# Mutating a minibinder against a BsuPI domain protein

The binder covered a stretch of strands and loops where exposed tryptophan and tyrosine rings lay among acidic side chains. This surface belongs to an intracellular proteinase inhibitor BsuPI domain-containing protein from Candidatus Uhrbacteria, and the sequence shown may be one domain of it.

Target: MHKTIGIAATLGMLVLMGAGCTTGNTVSADITVPPTVEEGADFPILVRVTNNYAEAKNLKSIKFDSDIFKGLYMNDSVPEEDDWNSAADGSYTSFYDQLVVSPGSSRDVTLNMNALWEGDYLGNMEICFEGVEPCLLETTSVRVTAAQ

Starting binder: QETIRFRGPKTHKAAYRAYRFRRYLEFKDELLSELSGLSREEAEEYREEAFKIFFKRLFEELLELVEELEAAQ

Structure prediction before any mutation:
Amino acid sequence: MHKTIGIAATLGMLVLMGAGCTTGNTVSADITVPPTVEEGADFPILVRVTNNYAEAKNLKSIKFDSDIFKGLYMNDSVPEEDDWNSAADGSYTSFYDQLVVSPGSSRDVTLNMNALWEGDYLGNMEICFEGVEPCLLETTSVRVTAAQ
Amino acid sequence: QETIRFRGPKTHKAAYRAYRFRRYLEFKDELLSELSGLSREEAEEYREEAFKIFFKRLFEELLELVEELEAAQ
């Protein structure tokens, strides 16, 4: 008797039903970063956001948690950030006032960074669209090697 | 969680960013001198605690900078 198998299958179906409900109207983000950079080097983080809603959505913010940002520095953003904040915990957020993503379209944000410290920086980036909850969380890591 | 959200003309934004970058580099130089002679494990613990102290101090300095820039408007 394999009663446990039946229970696991039922739970699997419930999970699949929940996941299937979000494919039509959602936003997403894809983060591309070099896996390894040399200390002192400039490098890009590419954030590609996609709007699958039938209406335009504005990208509101991109946040680095402190686990990532403590070894990095942001030179600039393209498109340019309109506002930013720094938190006492060392996290950093870029804000965009009018970064429109058309229905069914993607848009790129390039974060031009500098690798300040040797180390492994693993944490979350949070990407928020106006009027869309919850924000997207993307685990990101950057390995910074000692300068030769 | 305490935060500073800066809004202002591009010249104030540039001043804020330049101040933050310079302080970060100064902190790195100071910290590297303090790490000399520590084991890897000791150095990592010291580095983590030093970052916490630095970010709290930097936050206080940035609050003062923002107030100064806003008062100059």

The 73-residue binder met the target with an N-terminal loop and two helices. Each candidate carried mutations to the parent sequence, the best design up to that point, and was compared with it. All structures and effects came from computer prediction, and none was confirmed by experiment.

## p.Ile4Gln/p.Lys28Asn/p.Glu48Lys

These mutations were predicted to weaken binding greatly and were dropped. No reliable complex emerged. In the parent, binder Lys28 and Glu48 formed salt bridges with target Glu39 and Lys70, while Ile4 made a backbone hydrogen bond to target Ser86. Removing one charge and reversing another plausibly hurt, but the effects could not be separated.

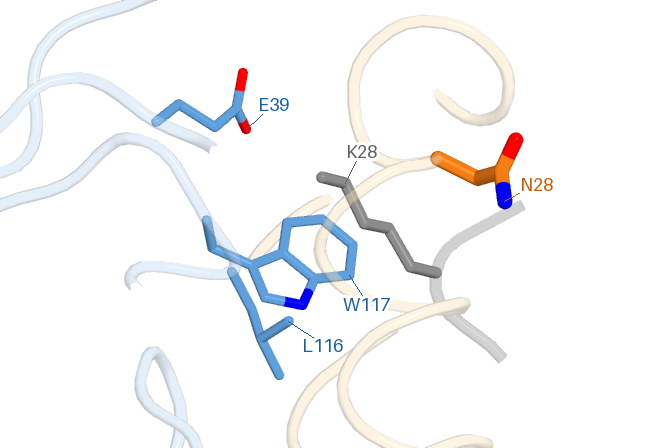
Close-up of p.Lys28Asn, laid onto the parent's pose near target Glu39, Leu116 and Trp117, with the old side chain gray, the new one orange and target residues blue. In every panel, a dashed line is a polar contact in that particular model; the text follows the consensus of the predictions, so the two can differ.

## p.Arg20Tyr/p.Phe59His

Predicted affinity was much higher with this pair, which became the parent sequence. In the first helix, binder Arg20 had contacted target Phe69, Ser86 and Tyr92; tyrosine instead rested against target Tyr73. In the second, His59 kept phenylalanine's contact with target Ala88, reached Ala87 and hydrogen-bonded to the Ser86 backbone. Either the aromatic pairing or histidine's polar ring could have helped.

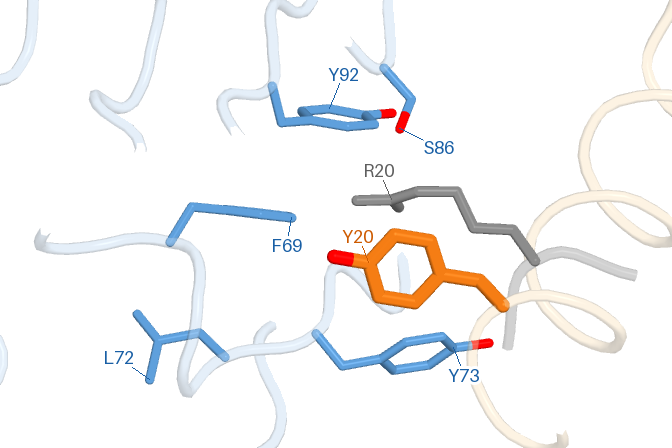
p.Arg20Tyr with target Phe69, Tyr73, Ser86 and Tyr92.

## p.Arg47Met

This mutation alone was predicted to destabilize the complex severely and was rejected. From the second helix, binder Arg47 had lain against target Trp117 and hydrogen-bonded to Tyr121. The candidate could not be placed with confidence, suggesting that methionine's length was no substitute for a charged group that donates hydrogen bonds.

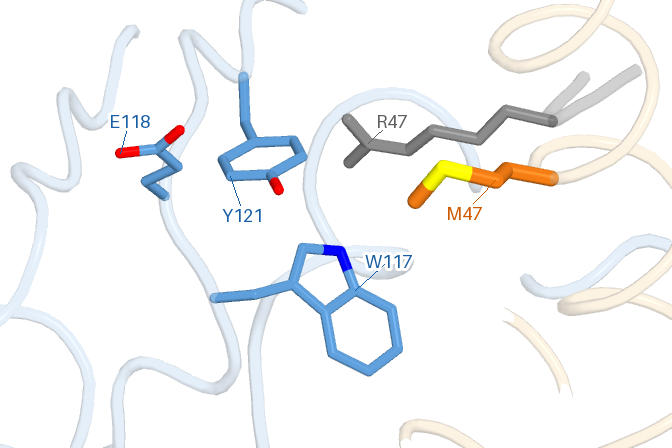
p.Arg47Met with target Trp117, Glu118 and Tyr121.

## p.Phe6Leu/p.Gly8Gln/p.Glu48Leu

The candidate ranked far lower, lacked a trustworthy binding arrangement and was discarded. It removed the binder's Phe6 ring from target Trp84 and the Glu48 charge from target Lys70. Binder Gly8 had no lasting contact, although replacing glycine can restrict a loop. Any of these might have contributed.

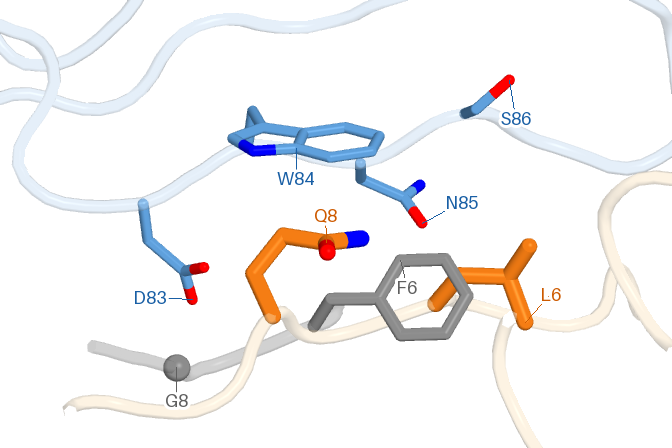
p.Phe6Leu and p.Gly8Gln with target Asp83, Trp84, Asn85 and Ser86.

## p.Ile4Gln/p.Lys28Met

The pair was predicted to impair binding sharply, so the parent stayed. No dependable complex was obtained. Binder Ile4 had made a backbone hydrogen bond to target Asn85. Binder Lys28 had touched target Trp117, paired with Glu39 and hydrogen-bonded to the Leu116 backbone. Methionine could mimic only lysine's nonpolar stem, though Gln4 might also have been responsible.

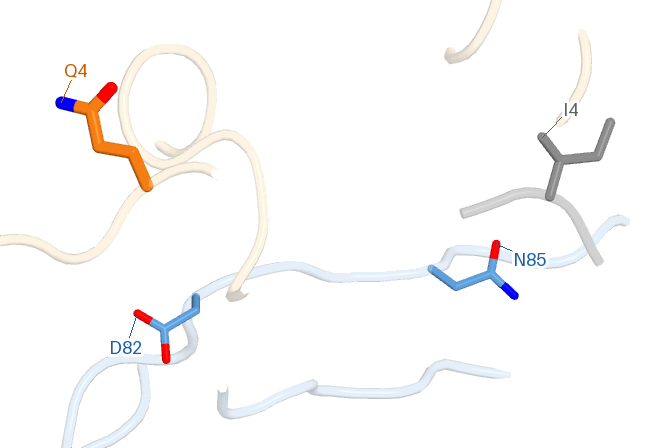
p.Ile4Gln, laid onto the parent's pose, with target Asp82 and Asn85.

## p.Pro9Ser

Serine at this loop position was predicted to improve binding and was carried forward. Neither residue consistently touched the target, and binder Arg17 lost some packing against target Tyr73, so the contacts did not explain the gain. Removing proline's backbone constraint may have let the loop settle differently.

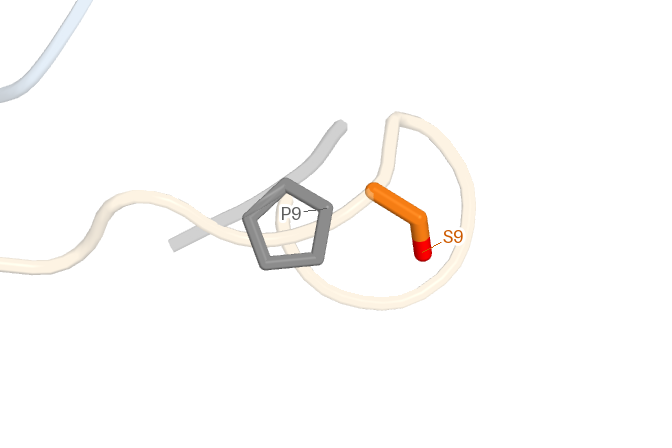
p.Pro9Ser, with no target residue near enough to be drawn.

## p.Leu25Val

Predicted affinity was essentially unchanged, and leucine was retained. This first-helix position made no persistent target contact with either side chain, which probably explained the tolerance. Elsewhere, binder Glu48 came near the similarly charged target Asp67 without an evident penalty.

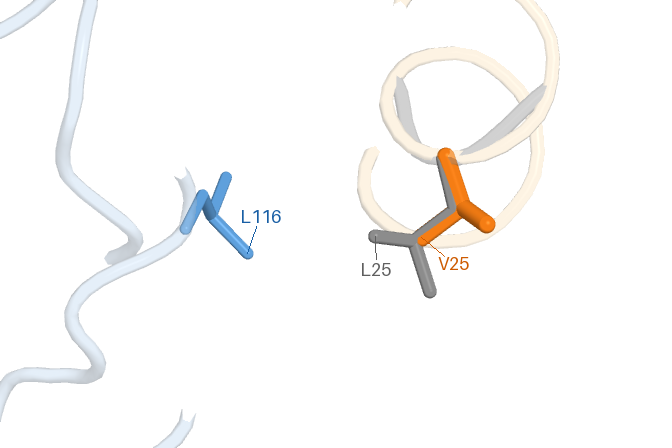
p.Leu25Val with target Leu116.

## p.Ile4Leu/p.Arg5Glu

These loop mutations were predicted to weaken binding and were not kept. Binder Arg5 had touched target Phe95 and formed a salt bridge with Asp83, whereas Glu5 and Leu4 only grazed target Asn85. Backbone hydrogen bonds from binder positions 4 and 6 also disappeared. The loop seemed to loosen, though neither mutation could be singled out.

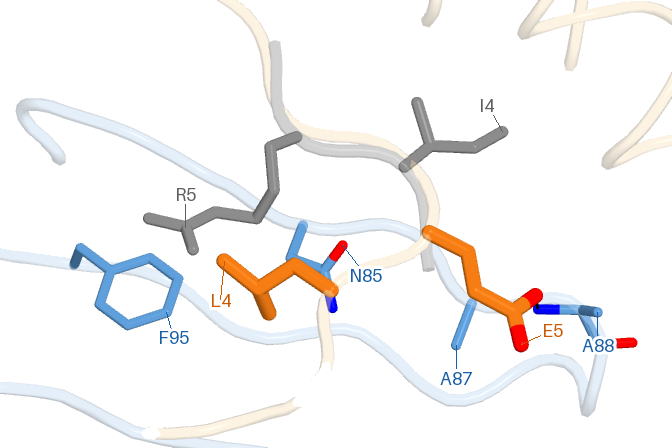
p.Ile4Leu and p.Arg5Glu, with the old binder laid onto the new pose, near target Asn85, Ala87, Ala88 and Phe95.

## p.Phe6Met/p.Arg17Glu

This candidate ranked lower and was set aside. Binder Arg17, in the first helix, had bridged to target Glu81, hydrogen-bonded to Tyr92 and touched Met74 and Trp84; glutamate contacted only target Tyr73. Binder Met6 merely brushed target Trp84, where phenylalanine had rested. Both the positive charge and the ring may have suited this acidic, aromatic patch.

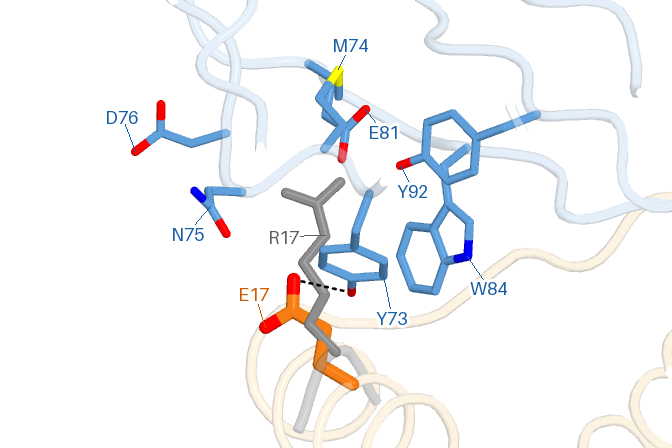
p.Arg17Glu with target Tyr73, Met74, Glu81, Trp84 and Tyr92.

## p.Lys13Asn

Asparagine ranked about level with the parent and was not adopted. In the first helix, binder Lys13 had hydrogen-bonded to the target's Glu81 backbone and leaned on Trp84. Asn13 formed a hydrogen bond with that tryptophan instead, perhaps compensating for the lost contacts.

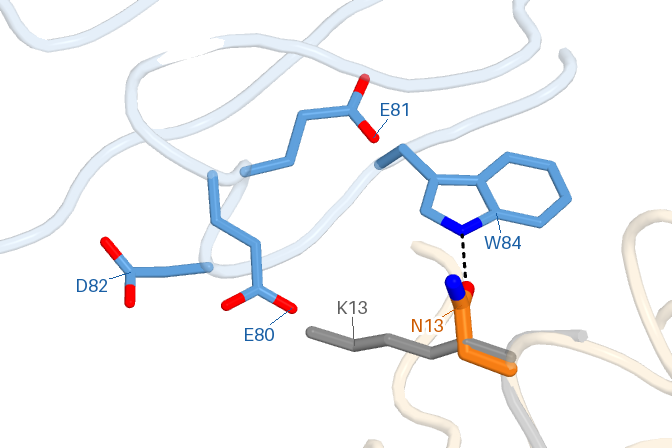
p.Lys13Asn with target Glu80, Glu81, Asp82 and Trp84.

## p.Ile4Thr

This mutation was predicted to leave binding much the same, and isoleucine stayed. Binder Thr4 preserved the backbone hydrogen bond to target Asn85. Both side chains branch at the beta carbon, which may have favored a similar extended loop shape.

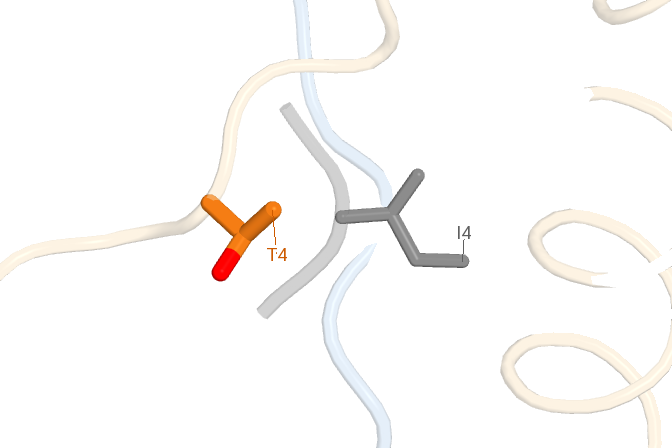
p.Ile4Thr, with the old binder laid onto the new pose and no target residue near enough to be drawn.

## p.Phe21Leu

The complex was predicted to be about as stable with leucine, so the parent was unchanged. From the first helix, binder Leu21 touched target Tyr73 and Leu116 just as phenylalanine had. Hydrophobic bulk apparently sufficed without a ring.

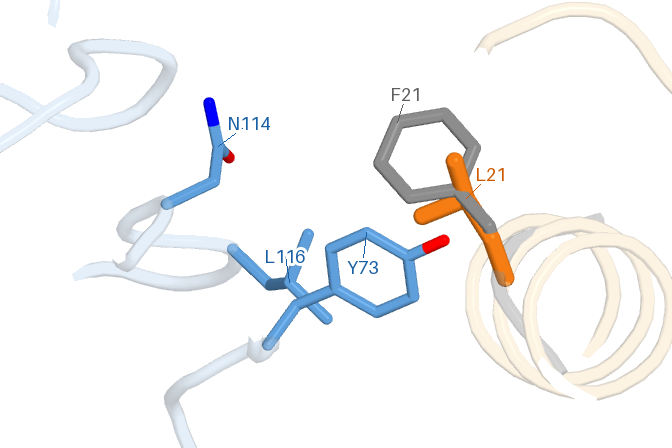
p.Phe21Leu with target Tyr73, Asn114 and Leu116.

## p.Thr3Ile/p.Arg5Glu/p.Tyr16Ala

Together these were predicted to strengthen binding, and the candidate became the parent sequence. Binder Ile3 offered target Asn85 a more hydrophobic surface than threonine had. Glu5 gave up the salt bridge to target Asp83, showing that it was dispensable here. In the first helix, Ala16 still touched target Trp84 but lost tyrosine's hydrogen bond to Ser86, which binder Tyr20 now contacted. This comparison could not apportion the credit.

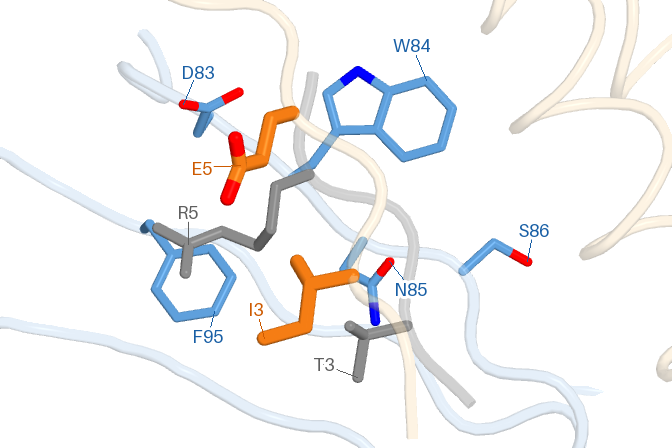
p.Thr3Ile and p.Arg5Glu with target Asp83, Trp84, Asn85 and Phe95.

## p.Arg17Tyr/p.Leu62Lys

Predicted affinity was far lower, and both mutations were discarded. The candidate found no convincing placement. Tyrosine could not reproduce binder Arg17's salt bridge to target Glu81, and lysine put a charge where Leu62, in the second helix, had rested against target Trp84. Either could have disturbed this patch.

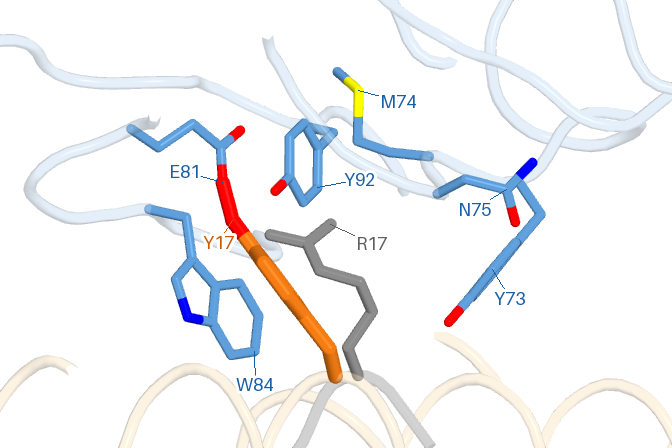
p.Arg17Tyr with target Tyr73, Met74, Asn75, Glu81, Trp84 and Tyr92.

## p.Ile3Thr

Restoring threonine was predicted to impair binding substantially, so isoleucine remained. Binder Thr3 only skimmed target Asn85, Ser86 and Ala87, and the more distant hydrogen bond from binder Arg47 to target Tyr121 vanished. This isolated reversal showed that Ile3 mattered alongside Glu5 and Ala16, probably by holding the loop against target Asn85.

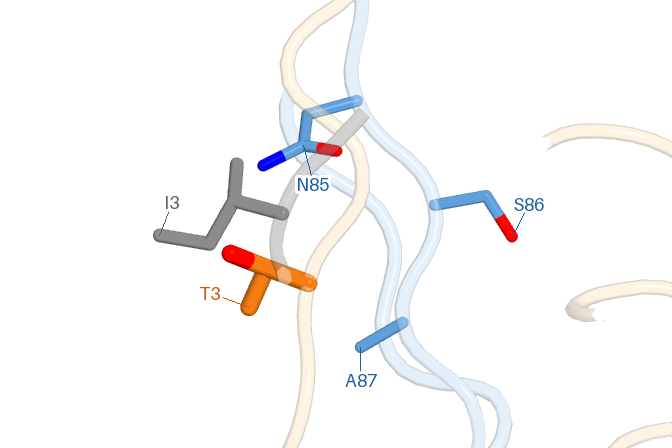
p.Ile3Thr, with the old binder laid onto the new pose, near target Asn85, Ser86 and Ala87.

## p.Ile4His/p.Phe21Ile/p.Lys28Glu

This combination was predicted to destabilize the complex markedly and was rejected. Binder Glu28 still touched target Trp117 but faced Glu39 with the same charge, turning a salt bridge into a likely repulsion. Binder His4 lost its hold on the target, and Ile21 kept target Tyr73 but lost Leu116. The charge reversal was only one plausible cause.

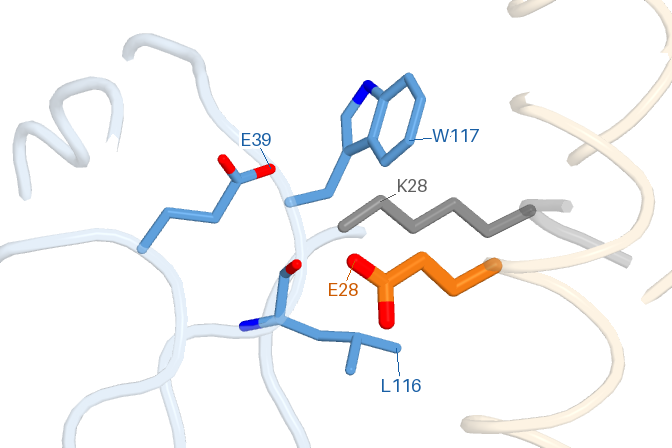
p.Lys28Glu with target Glu39, Leu116 and Trp117.

## p.Phe21Leu in the newer parent

Leucine again made little difference to predicted affinity and was not taken up. Binder position 21 kept its contacts with target Tyr73 and Leu116, so the tolerance held in both backgrounds.

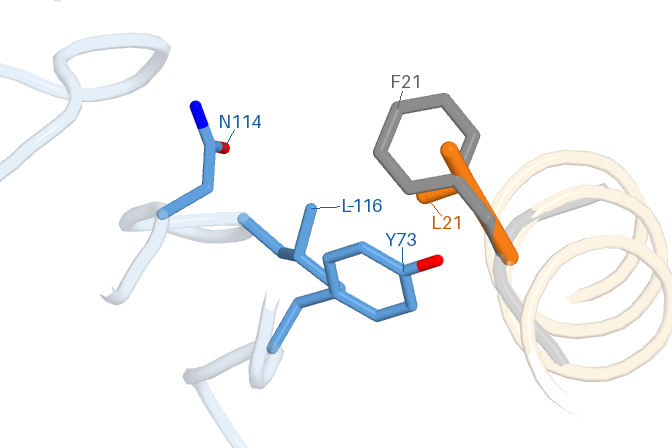
p.Phe21Leu in the newer parent, with target Tyr73, Asn114 and Leu116.

## p.Leu25Phe

The candidate ranked alongside the parent, which was retained. Binder Phe25 settled against target Leu116, which leucine had scarcely reached. As with valine, the change in size hardly mattered, suggesting a peripheral position.

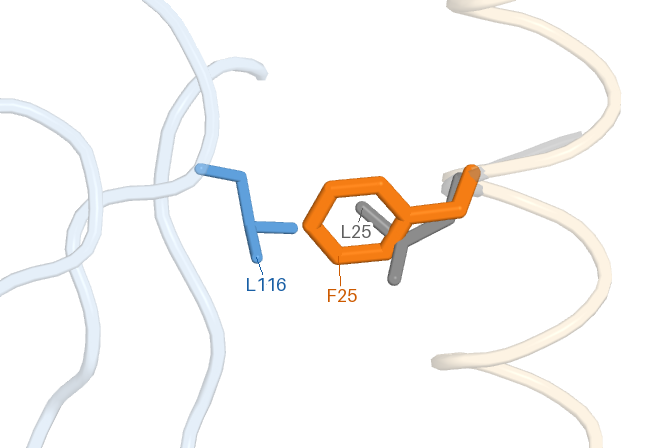
p.Leu25Phe with target Leu116.

## p.Arg7Lys/p.Lys13Arg/p.His59Leu

These mutations were predicted to weaken binding considerably and were dropped. Binder position 7 remained marginal, while Arg13 traded target Glu80 for Asp83 as its salt-bridge partner. Leu59 kept target Ala88 but lost Ala87 and histidine's hydrogen bond to the Ser86 backbone. The binder's loop also shifted away from target Asn85. The missing histidine may have mattered, but it was not tested alone.

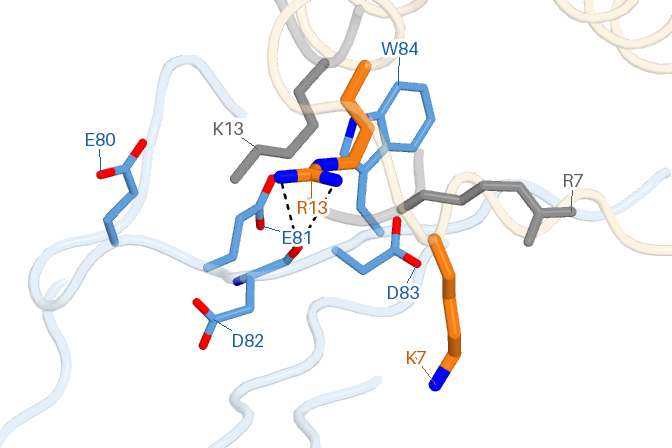
p.Arg7Lys and p.Lys13Arg with target Glu80, Glu81, Asp82, Asp83 and Trp84.

## The resulting design

The best design carried p.Thr3Ile/p.Arg5Glu/p.Pro9Ser/p.Tyr16Ala/p.Arg20Tyr/p.Phe59His. Its predicted affinity was much higher than that of the starting binder, and its interface was modelled with confidence.

Final binder: QEIIEFRGSKTHKAAARAYYFRRYLEFKDELLSELSGLSREEAEEYREEAFKIFFKRLHEELLELVEELEAAQ

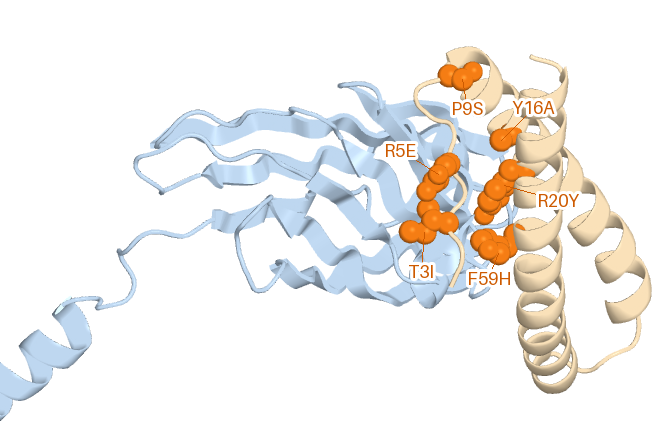
The whole final complex, with the target pale blue, the binder pale orange and side chains that differ from the start as orange spheres.

## What this target wants from a binder

The predictions favored hydrophobic cover for both target tryptophans. Binder Phe27, Leu31, Leu32 and Phe51 surrounded target Trp117, while binder Phe6, Ala16 and Leu62 met target Trp84. Binder Tyr20 and either phenylalanine or leucine at 21 covered target Tyr73.

Around these rings, the favored designs placed complementary polar groups: binder Arg17 at target Glu81, Lys28 at target Glu39, Glu48 at target Lys70, Arg47 at target Tyr121 and His59 at the target's Ser86 backbone. Only Arg47 was tested alone, so evidence for the others came from combined mutations.

In the binder's loop, the predictions favored isoleucine over threonine at 3, serine over proline at 9, and possibly a beta-branched residue at 4. Position 13 tolerated asparagine, and position 25 accepted smaller or larger hydrophobic residues. The changes to avoid, on these predictions, were those that removed Arg47, neutralized or reversed the charges at 17, 28 and 48, or loosened the loop from target Asn85.